A lysine sets the character of this site: it sits on a strand of the target, positively charged, with an arginine as its immediate neighbour, and two acidic side chains of the binder reach towards it. The target is a phage tail collar domain-containing protein from Paenibacillus, possibly one domain of it, and the binder is a nanobody. Every structure and every change in binding described here comes from a computational model's predictions; none of it has been observed in an experiment.

Target sequence: MNKPYLGEIRKFTGESAPAGWVFCNGQELSVEQYQSLYAVIGAAYGGDGVNTFKVPELPQVKCFRTRENTAVQQQFMIATEGLVHEWNELRLT
Starting nanobody sequence: QVQLQESGGGLVQAGGSLRLSCAASGRTSSIKFGGWFRQAPGKEREFVAAVKLSSGSTYYADSVKGRFTISRDNAKNTVFLQMNSLKPEDTAVYYCAGREIPTFSREEEIYAYWGKGTQVTVSS

In silico complex, binder last:
């Protein structure tokens, strides 16, 4: 698995986000617990911007090819840890 | 209500160069990134390059790094893709795209605005 950039958004097929990711369901996260991600996105998607912030709310992506006629759904997830991209270096807390 | 229009595609021999342009019109102030994707026949559309419009910072797919340069002219609401050292494998329809989400992604689904595409054909 290639190392993500911190704050990178990817598609994922699964019921639970892998370690180091959260799904983009618009949920509120603790600034204390997710300091690195907060440095990248801030309160751009909501939260109080002091103790909490939100991740983006992105729609589910449907995949129509199945091996057993099973509909496969994908969700967007955002990396809570990873490499710092130059786009992110100017958003330090 | 945002419209993107590509230009600059065409036929070129391997080793040649082309410069693509993407002009944006309408309510462009919400667009934070401009980007290019491409789709070869029978393949899925793939990420090529993106530029953050406020800073000019860029990112490239590995397959084009060192050969392609993305840039922007904010006064003209235009994004460019300079394609050098072209290979037959670069043959594709190239799509200009714009997104409002301010973080990094190669996922086409987060780009809200799309052009109709311009054909680039690289002959051997």
């Amino acid at each position: 698995m290639n190392k993500p950039y911190l704050g990178e958004i990817r598609k994922f097929t699964g019921e639970s986000a892998p370690a180091g990711w959260v799904f983009c369901n618009g949920q509120e996260l603790s600034v204390e617990q997710y300091q690195s991600l907060y440095a990248v996105i801030g309160a751009a998607y909501g939260g109080d911007g002091v103790n909490t912030f939100k991740v983006p709310e992105l729609p589910q992506v449907k995949c129509f090819r199945t091996r057993e006629n099973t509909a496969v759904q994908q969700q967007f997830m955002i990396a809570t840890e990873g490499l710092v991209h130059e786009w992110n270096e100017l958003r330090l807390t | 209500q945002v419209q993107l229009q590509e230009s600059g595609g065409g036929l070129v021999q391997a080793g040649g160069s082309l410069r693509l342009s993407c002009a944006a019109s309408g309510r462009t102030s919400s667009i934070k990134f401009g980007g290019w994707f491409r789709q070869a026949p029978g393949k899925e559309r793939e990420f090529v390059a993106a530029v953050k419009l406020s800073s000019g910072s860029t990112y490239y797919a590995d397959s084009v790094k060192g050969r392609f340069t993305i840039s922007r002219d904010n006064a003209k609401n235009t994004v460019f893709l300079q394609m050098n050292s072209l290979k037959p494998e670069d043959t594709a329809v190239y799509y200009c795209a714009g997104r409002e989400i301010p973080t990094f992604s190669r996922e086409e689904e987060i780009y809200a605005y799309w052009g109709k595409g311009t054909q680039v054909t690289v002959s051997s």

Residues are numbered straight along each chain. The lysine is the target's K11, beside R10. In the starting design, the binder's E107 and E109, both in CDR3, form salt bridges with K11. CDR3 also runs along the target's G7, E8 and I9, where the binder's F104 pairs backbone to backbone with I9, and its I110 rests on the target's F76. CDR2 covers the target's H85, E86 and W87. The starting design is the first working design, and a substitution is carried forward only when the working design is replaced.

Begin in CDR2 with T58→S. T58 makes a hydrogen bond to the target's E86 through its backbone. What is the effect of this substitution on binding?
Prediction: Neutral. The working design stays. S58 only grazes H85 and E86, and the hydrogen bond is gone, as is T103's packing on I9. Threonine and serine are both small and carry a hydroxyl, which may be why so little changes.

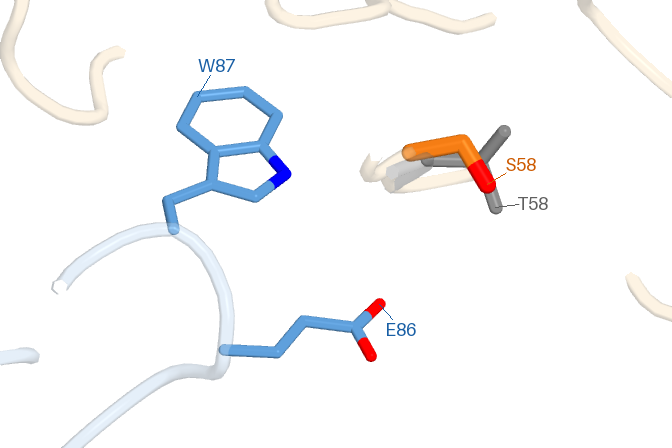
Close-up of T58→S, with the old side chain gray, the new one orange and the target's E86 and W87 blue. Here and below, any dashes link polar atoms that lie close in one sampled model; the text counts only contacts that most of the models share.

Now CDR3, and S105→N. The side chain of S105 hydrogen-bonds to the backbone of the target's I9 and packs against that residue. What is the likely consequence for target engagement?
Prediction: Probably weaker engagement. The working design stays. The model finds no reliable placement for N105, so its contacts can't be read. Asparagine is still polar, so its greater size is a plausible culprit.

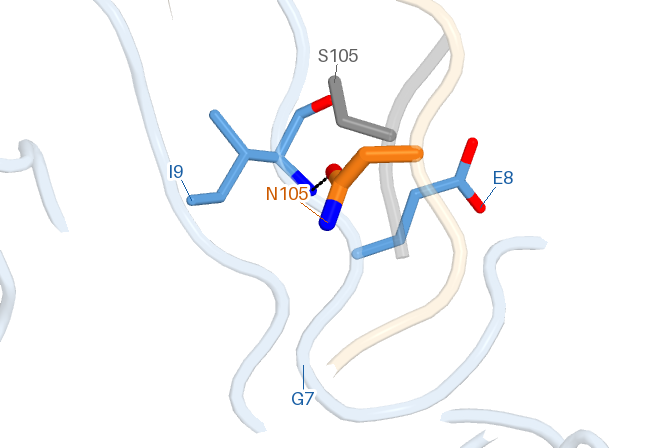
Close-up of S105→N beside the target's G7, E8 and I9.

I110 lies flat on the target's F76, one apolar side chain against another. What is the net effect on binding when the working design takes the substitution I110→W?
Prediction: A large net loss in binding. The working design stays. W110 has no trustworthy position in the model. Tryptophan is also apolar, so the likely problem is its bulk.

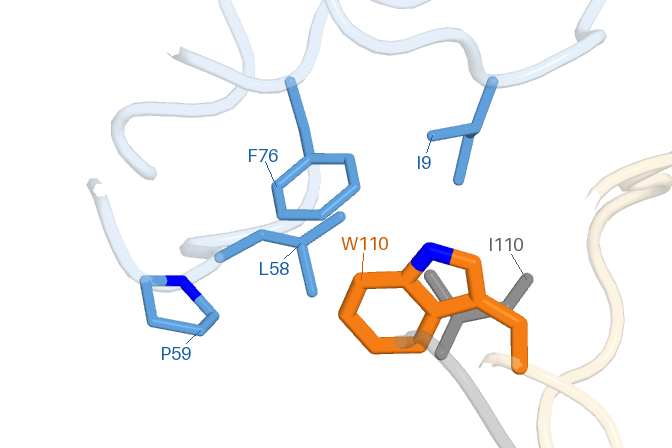
Close-up of I110→W beside the target's I9, L58, P59 and F76.

A colleague asks for a second opinion on S57→G, in CDR2. S57 packs on the target's E86 and W87 and makes a backbone hydrogen bond to W87. Is the glycine version a better binder than the working design?
Prediction: No, they're on par. The working design stays. G57 merely brushes W87, and the hydrogen bond is lost. Serine's contacts here apparently contribute little to the predicted binding.

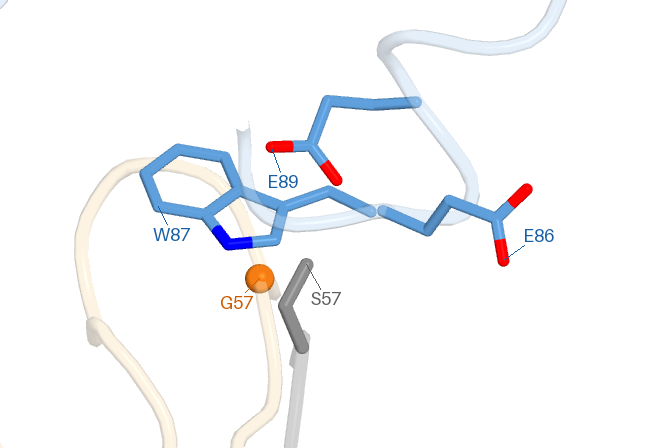
Close-up of S57→G beside the target's E86, W87 and E89.

Three CDR3 substitutions now arrive together: E100→V, P102→V and T103→V. E100 has no steady contact with the target, P102 packs on the target's Y45, and T103 packs on G7 and I9 while its side chain hydrogen-bonds to the backbone of G7. Is this design better, worse or the same?
Prediction: Worse. The working design stays. None of the three valines is placed with confidence. Valine can't replace T103's side-chain hydrogen bond, which may contribute, but this design alone can't divide the blame.

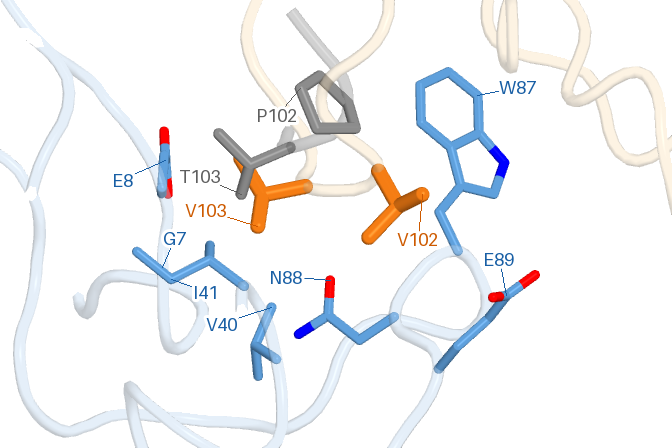
Close-up of T103→V and P102→V beside the target's G7, E8, V40, I41, W87, N88 and E89.

Another trio is F33→V in CDR1 with S105→H and I110→V in CDR3. F33 packs on the target's W87, S105 packs on I9 and hydrogen-bonds to its backbone, and I110 packs on F76. What is the effect on binding?
Prediction: Negative. The working design stays. The model gives no dependable contacts for any of the new residues. Histidine, like asparagine, is larger than serine, so crowding at 105 may play a part, though the three effects can't be separated.

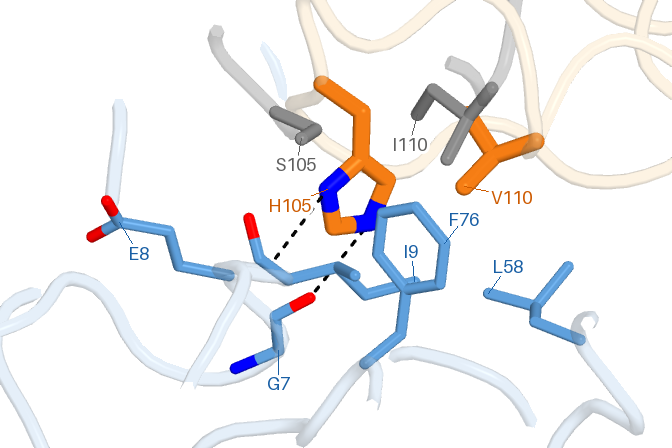
Close-up of S105→H and I110→V beside the target's G7, E8, I9, L58 and F76.

Consider F104→M, R106→V and E107→D in one design. F104 packs on the target's Y5, E8 and W87 and pairs with I9 through the backbone. R106 scarcely meets Y5. E107 packs on R10, K11 and F76, bridges to K11 and hydrogen-bonds to K11's backbone. What happens to target engagement?
Prediction: Probably weaker engagement. The working design stays. No new contact can be read with confidence. Aspartate keeps the negative charge but is shorter, so it may reach K11 less well; the other two substitutions could matter just as much.

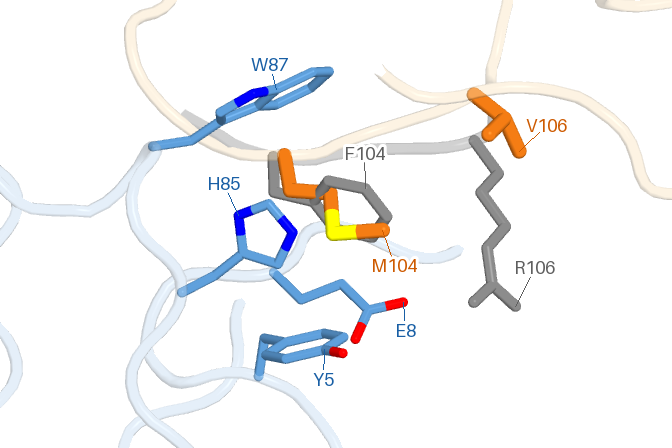
Close-up of F104→M and R106→V beside the target's Y5, E8, H85 and W87.

F104→L now stands alone. The phenylalanine it replaces has the contacts just described: Y5, E8 and W87, plus the backbone pairing with I9. What is the net effect on binding?
Prediction: No net effect. The working design stays. L104 keeps all of those contacts and adds H85, while E109 gains V61. T103 loses its hydrogen bond to G7 and its packing on I9. Leucine is also apolar, which probably lets it cover the same patch without an aromatic ring.

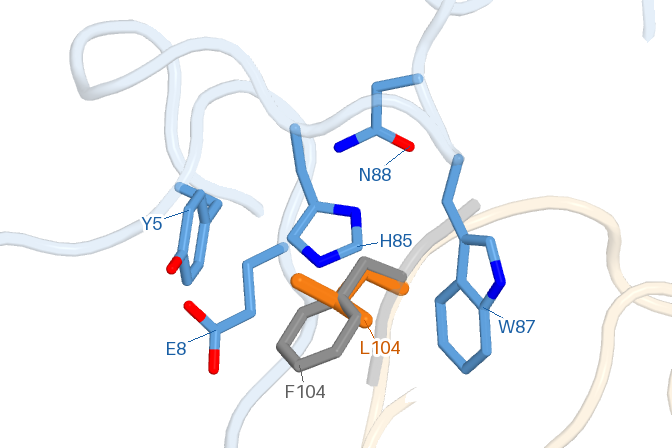
Close-up of F104→L beside the target's Y5, E8, H85, W87 and N88.

Back to position 105, where the serine packs on the target's I9 and its side chain hydrogen-bonds to I9's backbone. The substitution is S105→I. Someone checking the work asks: does it make a better binder than the working design?
Prediction: No, it's a much poorer binder. The working design stays. I105 has no reliable pose. Isoleucine is larger than serine and can't form the side-chain hydrogen bond, so it probably fails on both counts.

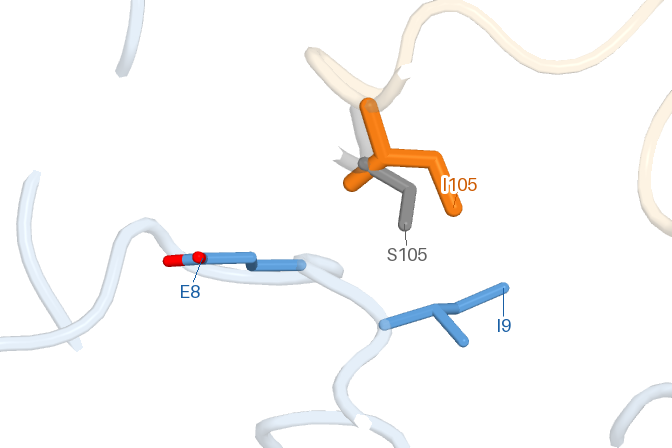
Close-up of S105→I beside the target's E8 and I9.

E107→R reverses a charge. E107 packs on the target's R10, K11 and F76, and its side chain both bridges to K11 and hydrogen-bonds to K11's backbone. Is the arginine design better, worse or the same?
Prediction: Far worse. The working design stays. The model can't place R107 with confidence. A positive side chain facing R10 and K11 should be repelled where the glutamate was attracted.

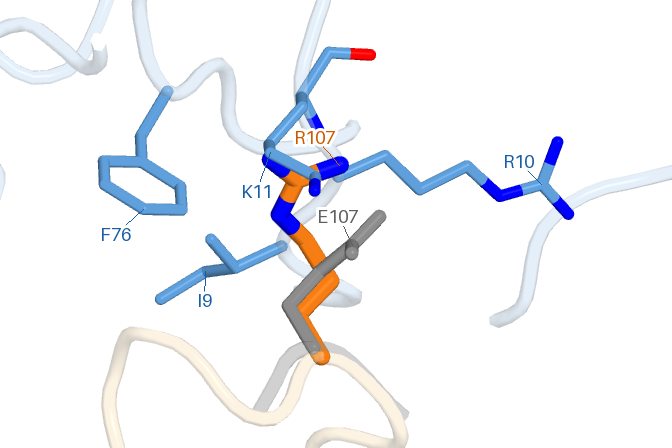
Close-up of E107→R, laid onto the earlier design's pose, beside the target's I9, R10, K11 and F76.

Return to CDR2 for S57→T. The serine packs on the target's E86 and W87, with a backbone hydrogen bond to W87. What is the effect on binding?
Prediction: Positive. This becomes the working design. T57 packs on H85 and E86 and hydrogen-bonds to E86, while F33 and F104 let go of W87 and T103 lets go of I9. Threonine's extra methyl group may help it pack while its hydroxyl stays available.

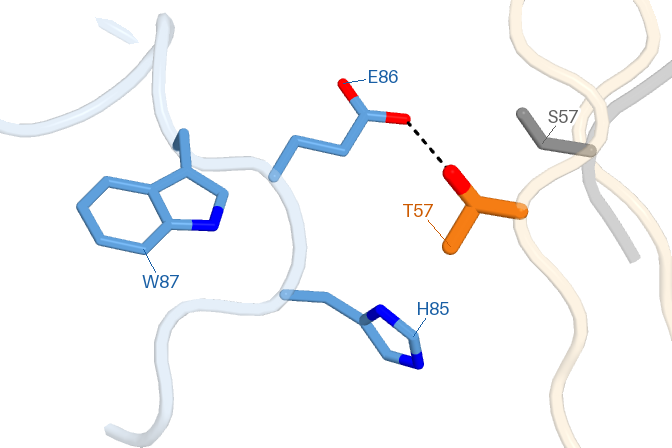
Close-up of S57→T beside the target's H85, E86 and W87.

In this working design, Y59 of CDR2 packs on the target's Y5 and H85. What does Y59→L do to target engagement?
Prediction: Probably weaker engagement. The working design stays. L59 has no dependable pose. Leucine is apolar but lacks an aromatic ring, which may matter beside a tyrosine and a histidine.

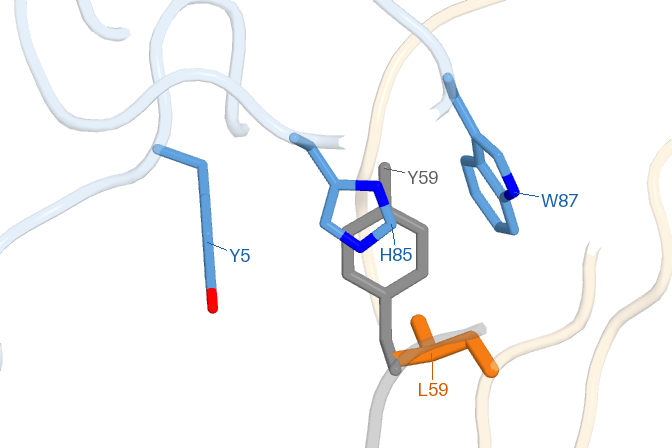
Close-up of Y59→L beside the target's Y5, H85 and W87.

I101→F, F104→M and I110→R come as a set. I101 packs on the target's I9; F104 packs on Y5 and E8 and keeps its backbone pairing with I9; I110 packs on I9 and F76. What is the net effect on binding?
Prediction: A large net loss in binding. The working design stays. No new side chain is confidently placed. Arginine would bring a charge to the apolar surface of I9 and F76, a likely problem, but its share of the loss isn't isolated.

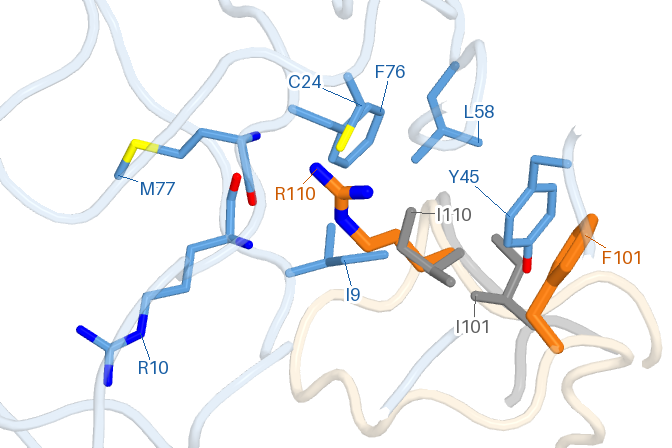
Close-up of I110→R and I101→F, laid onto the earlier design's pose, beside the target's I9, R10, C24, Y45, L58, F76 and M77.

The next design joins K52→I, T57→S and F104→K. K52 forms a salt bridge with the target's E86, T57 packs on H85 and E86 and hydrogen-bonds to E86, and F104 packs on Y5 and E8 with its backbone paired to I9. Would you tell a colleague that this is the better binder?
Prediction: No, it's a much poorer one. The working design stays. The new contacts can't be read reliably. Isoleucine can't form a salt bridge with E86, and lysine is a poor substitute for an apolar ring; either could contribute, and the design doesn't say which dominates.

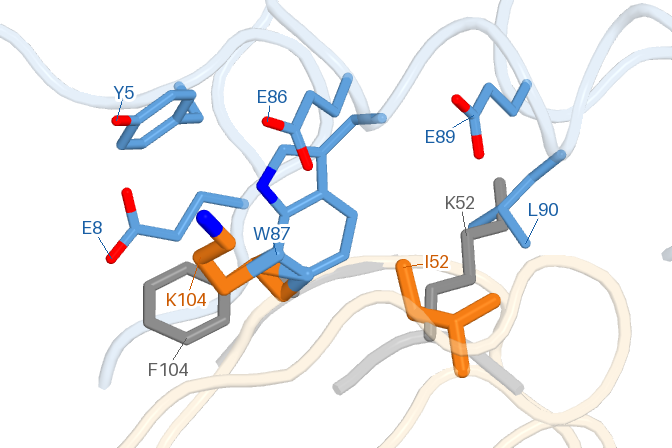
Close-up of F104→K and K52→I beside the target's Y5, E8, E86, W87, E89 and L90.

P102→V returns, this time without companions. The proline packs on the target's Y45. Is the design better, worse or the same?
Prediction: Better. This becomes the working design. V102 packs on I41 as well as Y45 and makes a backbone hydrogen bond to Y45; I101 moves its packing from I9 to Y45. Valine has a backbone NH that proline lacks, and its apolar side chain suits I41. The earlier valine trio therefore probably suffers from E100→V, T103→V or the combination.

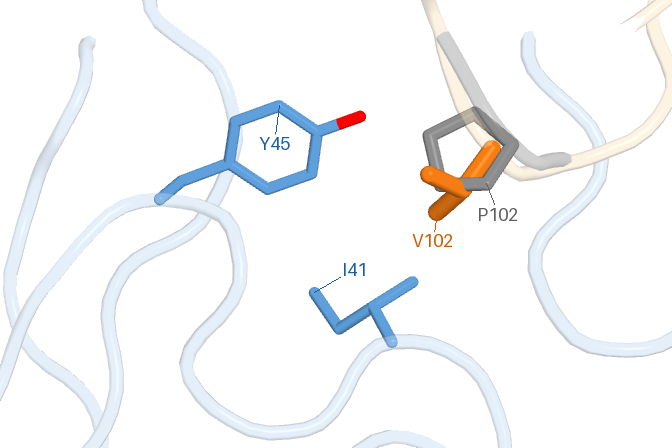
Close-up of P102→V beside the target's I41 and Y45.

Now take T57→S, E100→R and R106→Y together. T57 packs on the target's H85, E100 grazes Y45, and R106 lightly touches E8 and I9. What is the effect on binding?
Prediction: Negative, and strongly so. The working design stays. The whole pose shifts. S57 packs on W87, R100 still only grazes Y45, and Y106 finds no steady partner. T103 regains I9, but K52's bridge to E86, T58's backbone hydrogen bond to H85 and Y59's packing on Y5 all disappear. Reversing the charge at 100 may disturb the loop, though the contacts don't prove it.

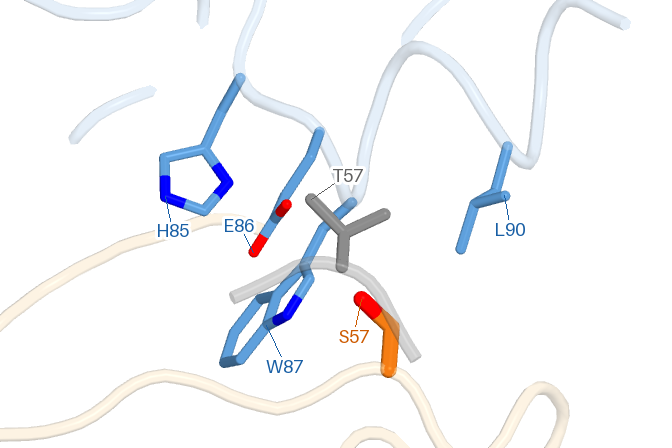
Close-up of T57→S beside the target's H85, E86, W87 and L90.

Keep T57→S and R106→Y, leave E100 alone, and add R99→H. T57 and R106 start with the contacts just given, and R99 has no steady contact with the target. What is the likely consequence for engagement?
Prediction: Probably much stronger engagement. This becomes the working design. S57 packs on H85 and hydrogen-bonds to E86; Y106 packs on R10 and hydrogen-bonds to it; H99 still touches nothing steadily. I101 moves from Y45 back to I9, and K52 loses its bridge to E86. Swapping a positive side chain for a neutral, polar aromatic one near R10 is a plausible help, but the gain belongs to the set.

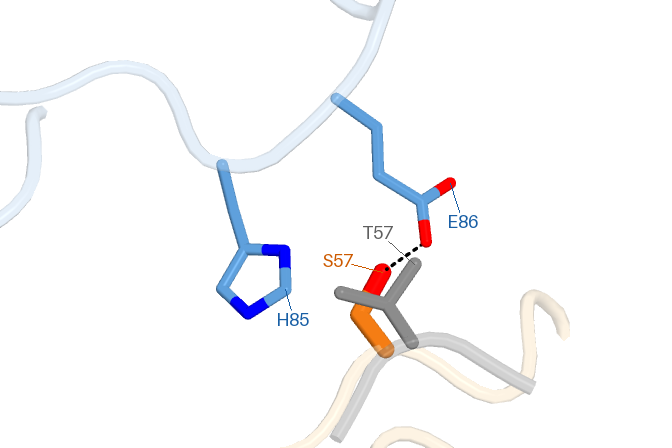
Close-up of T57→S beside the target's H85 and E86.

H99→K tests a position with no steady target contact of its own. What is the net effect on binding?
Prediction: A net loss in binding. The working design stays. K99 touches nothing steadily either, yet Y106 gives up R10 for E8, and I101 leaves I9 for Y45 and P56. The added positive charge may act indirectly, through the loop, but the contacts don't settle it.

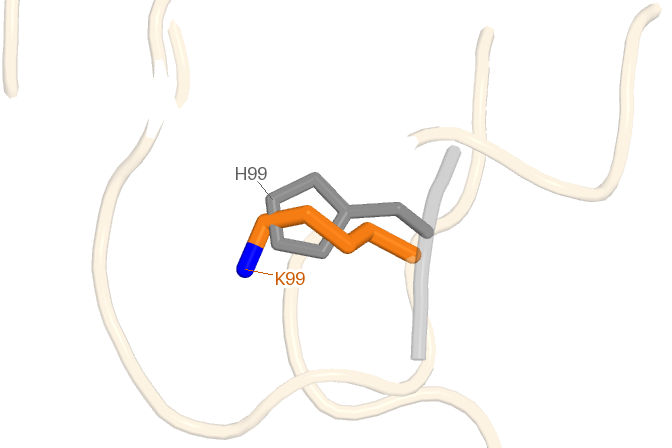
Close-up of H99→K, with no target residue close enough to be drawn.

The best design overall is thus the one that brings in R99→H and R106→Y on top of P102→V, with position 57 back to its original serine. It is predicted to bind far better than the starting design.

Final nanobody sequence: QVQLQESGGGLVQAGGSLRLSCAASGRTSSIKFGGWFRQAPGKEREFVAAVKLSSGSTYYADSVKGRFTISRDNAKNTVFLQMNSLKPEDTAVYYCAGHEIVTFSYEEEIYAYWGKGTQVTVSS

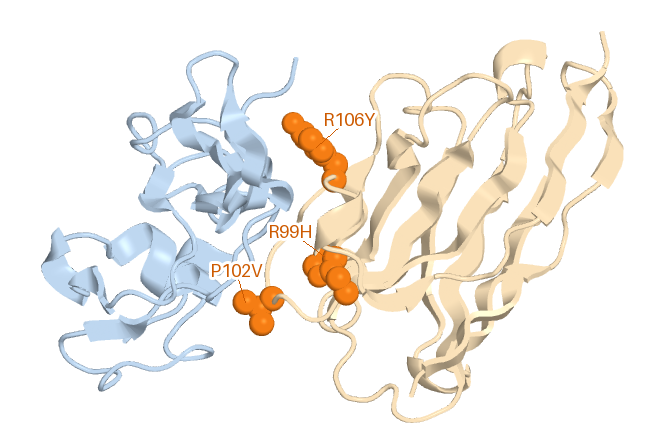
The whole final complex, target pale blue and binder pale orange, with the side chains that differ from the start shown as orange spheres.

What does this target want from a binder? Around R10 and K11, the predictions favor negative charge: keep E107 and E109, and avoid a positive side chain at 107. Beside I9, they favor a small serine at 105, since both single replacements lose binding. At 110, isoleucine suits the apolar I9 and F76; tryptophan is strongly disfavored, while valine and arginine appear only in losing combinations. Position 104 needs an apolar side chain, and leucine serves as well as phenylalanine. Position 102 favors valine over proline, next to I41 and Y45, and Y59 is better kept than changed to leucine. Position 57 is more forgiving: glycine matches serine in the starting design, threonine improves on it there, and serine returns in the best design. Tyrosine at 106 is promising beside R10, but it appears in both a large loss and a large gain, so its neighbours matter. Histidine is favored over lysine at 99, a reminder that a residue can influence binding without touching the target.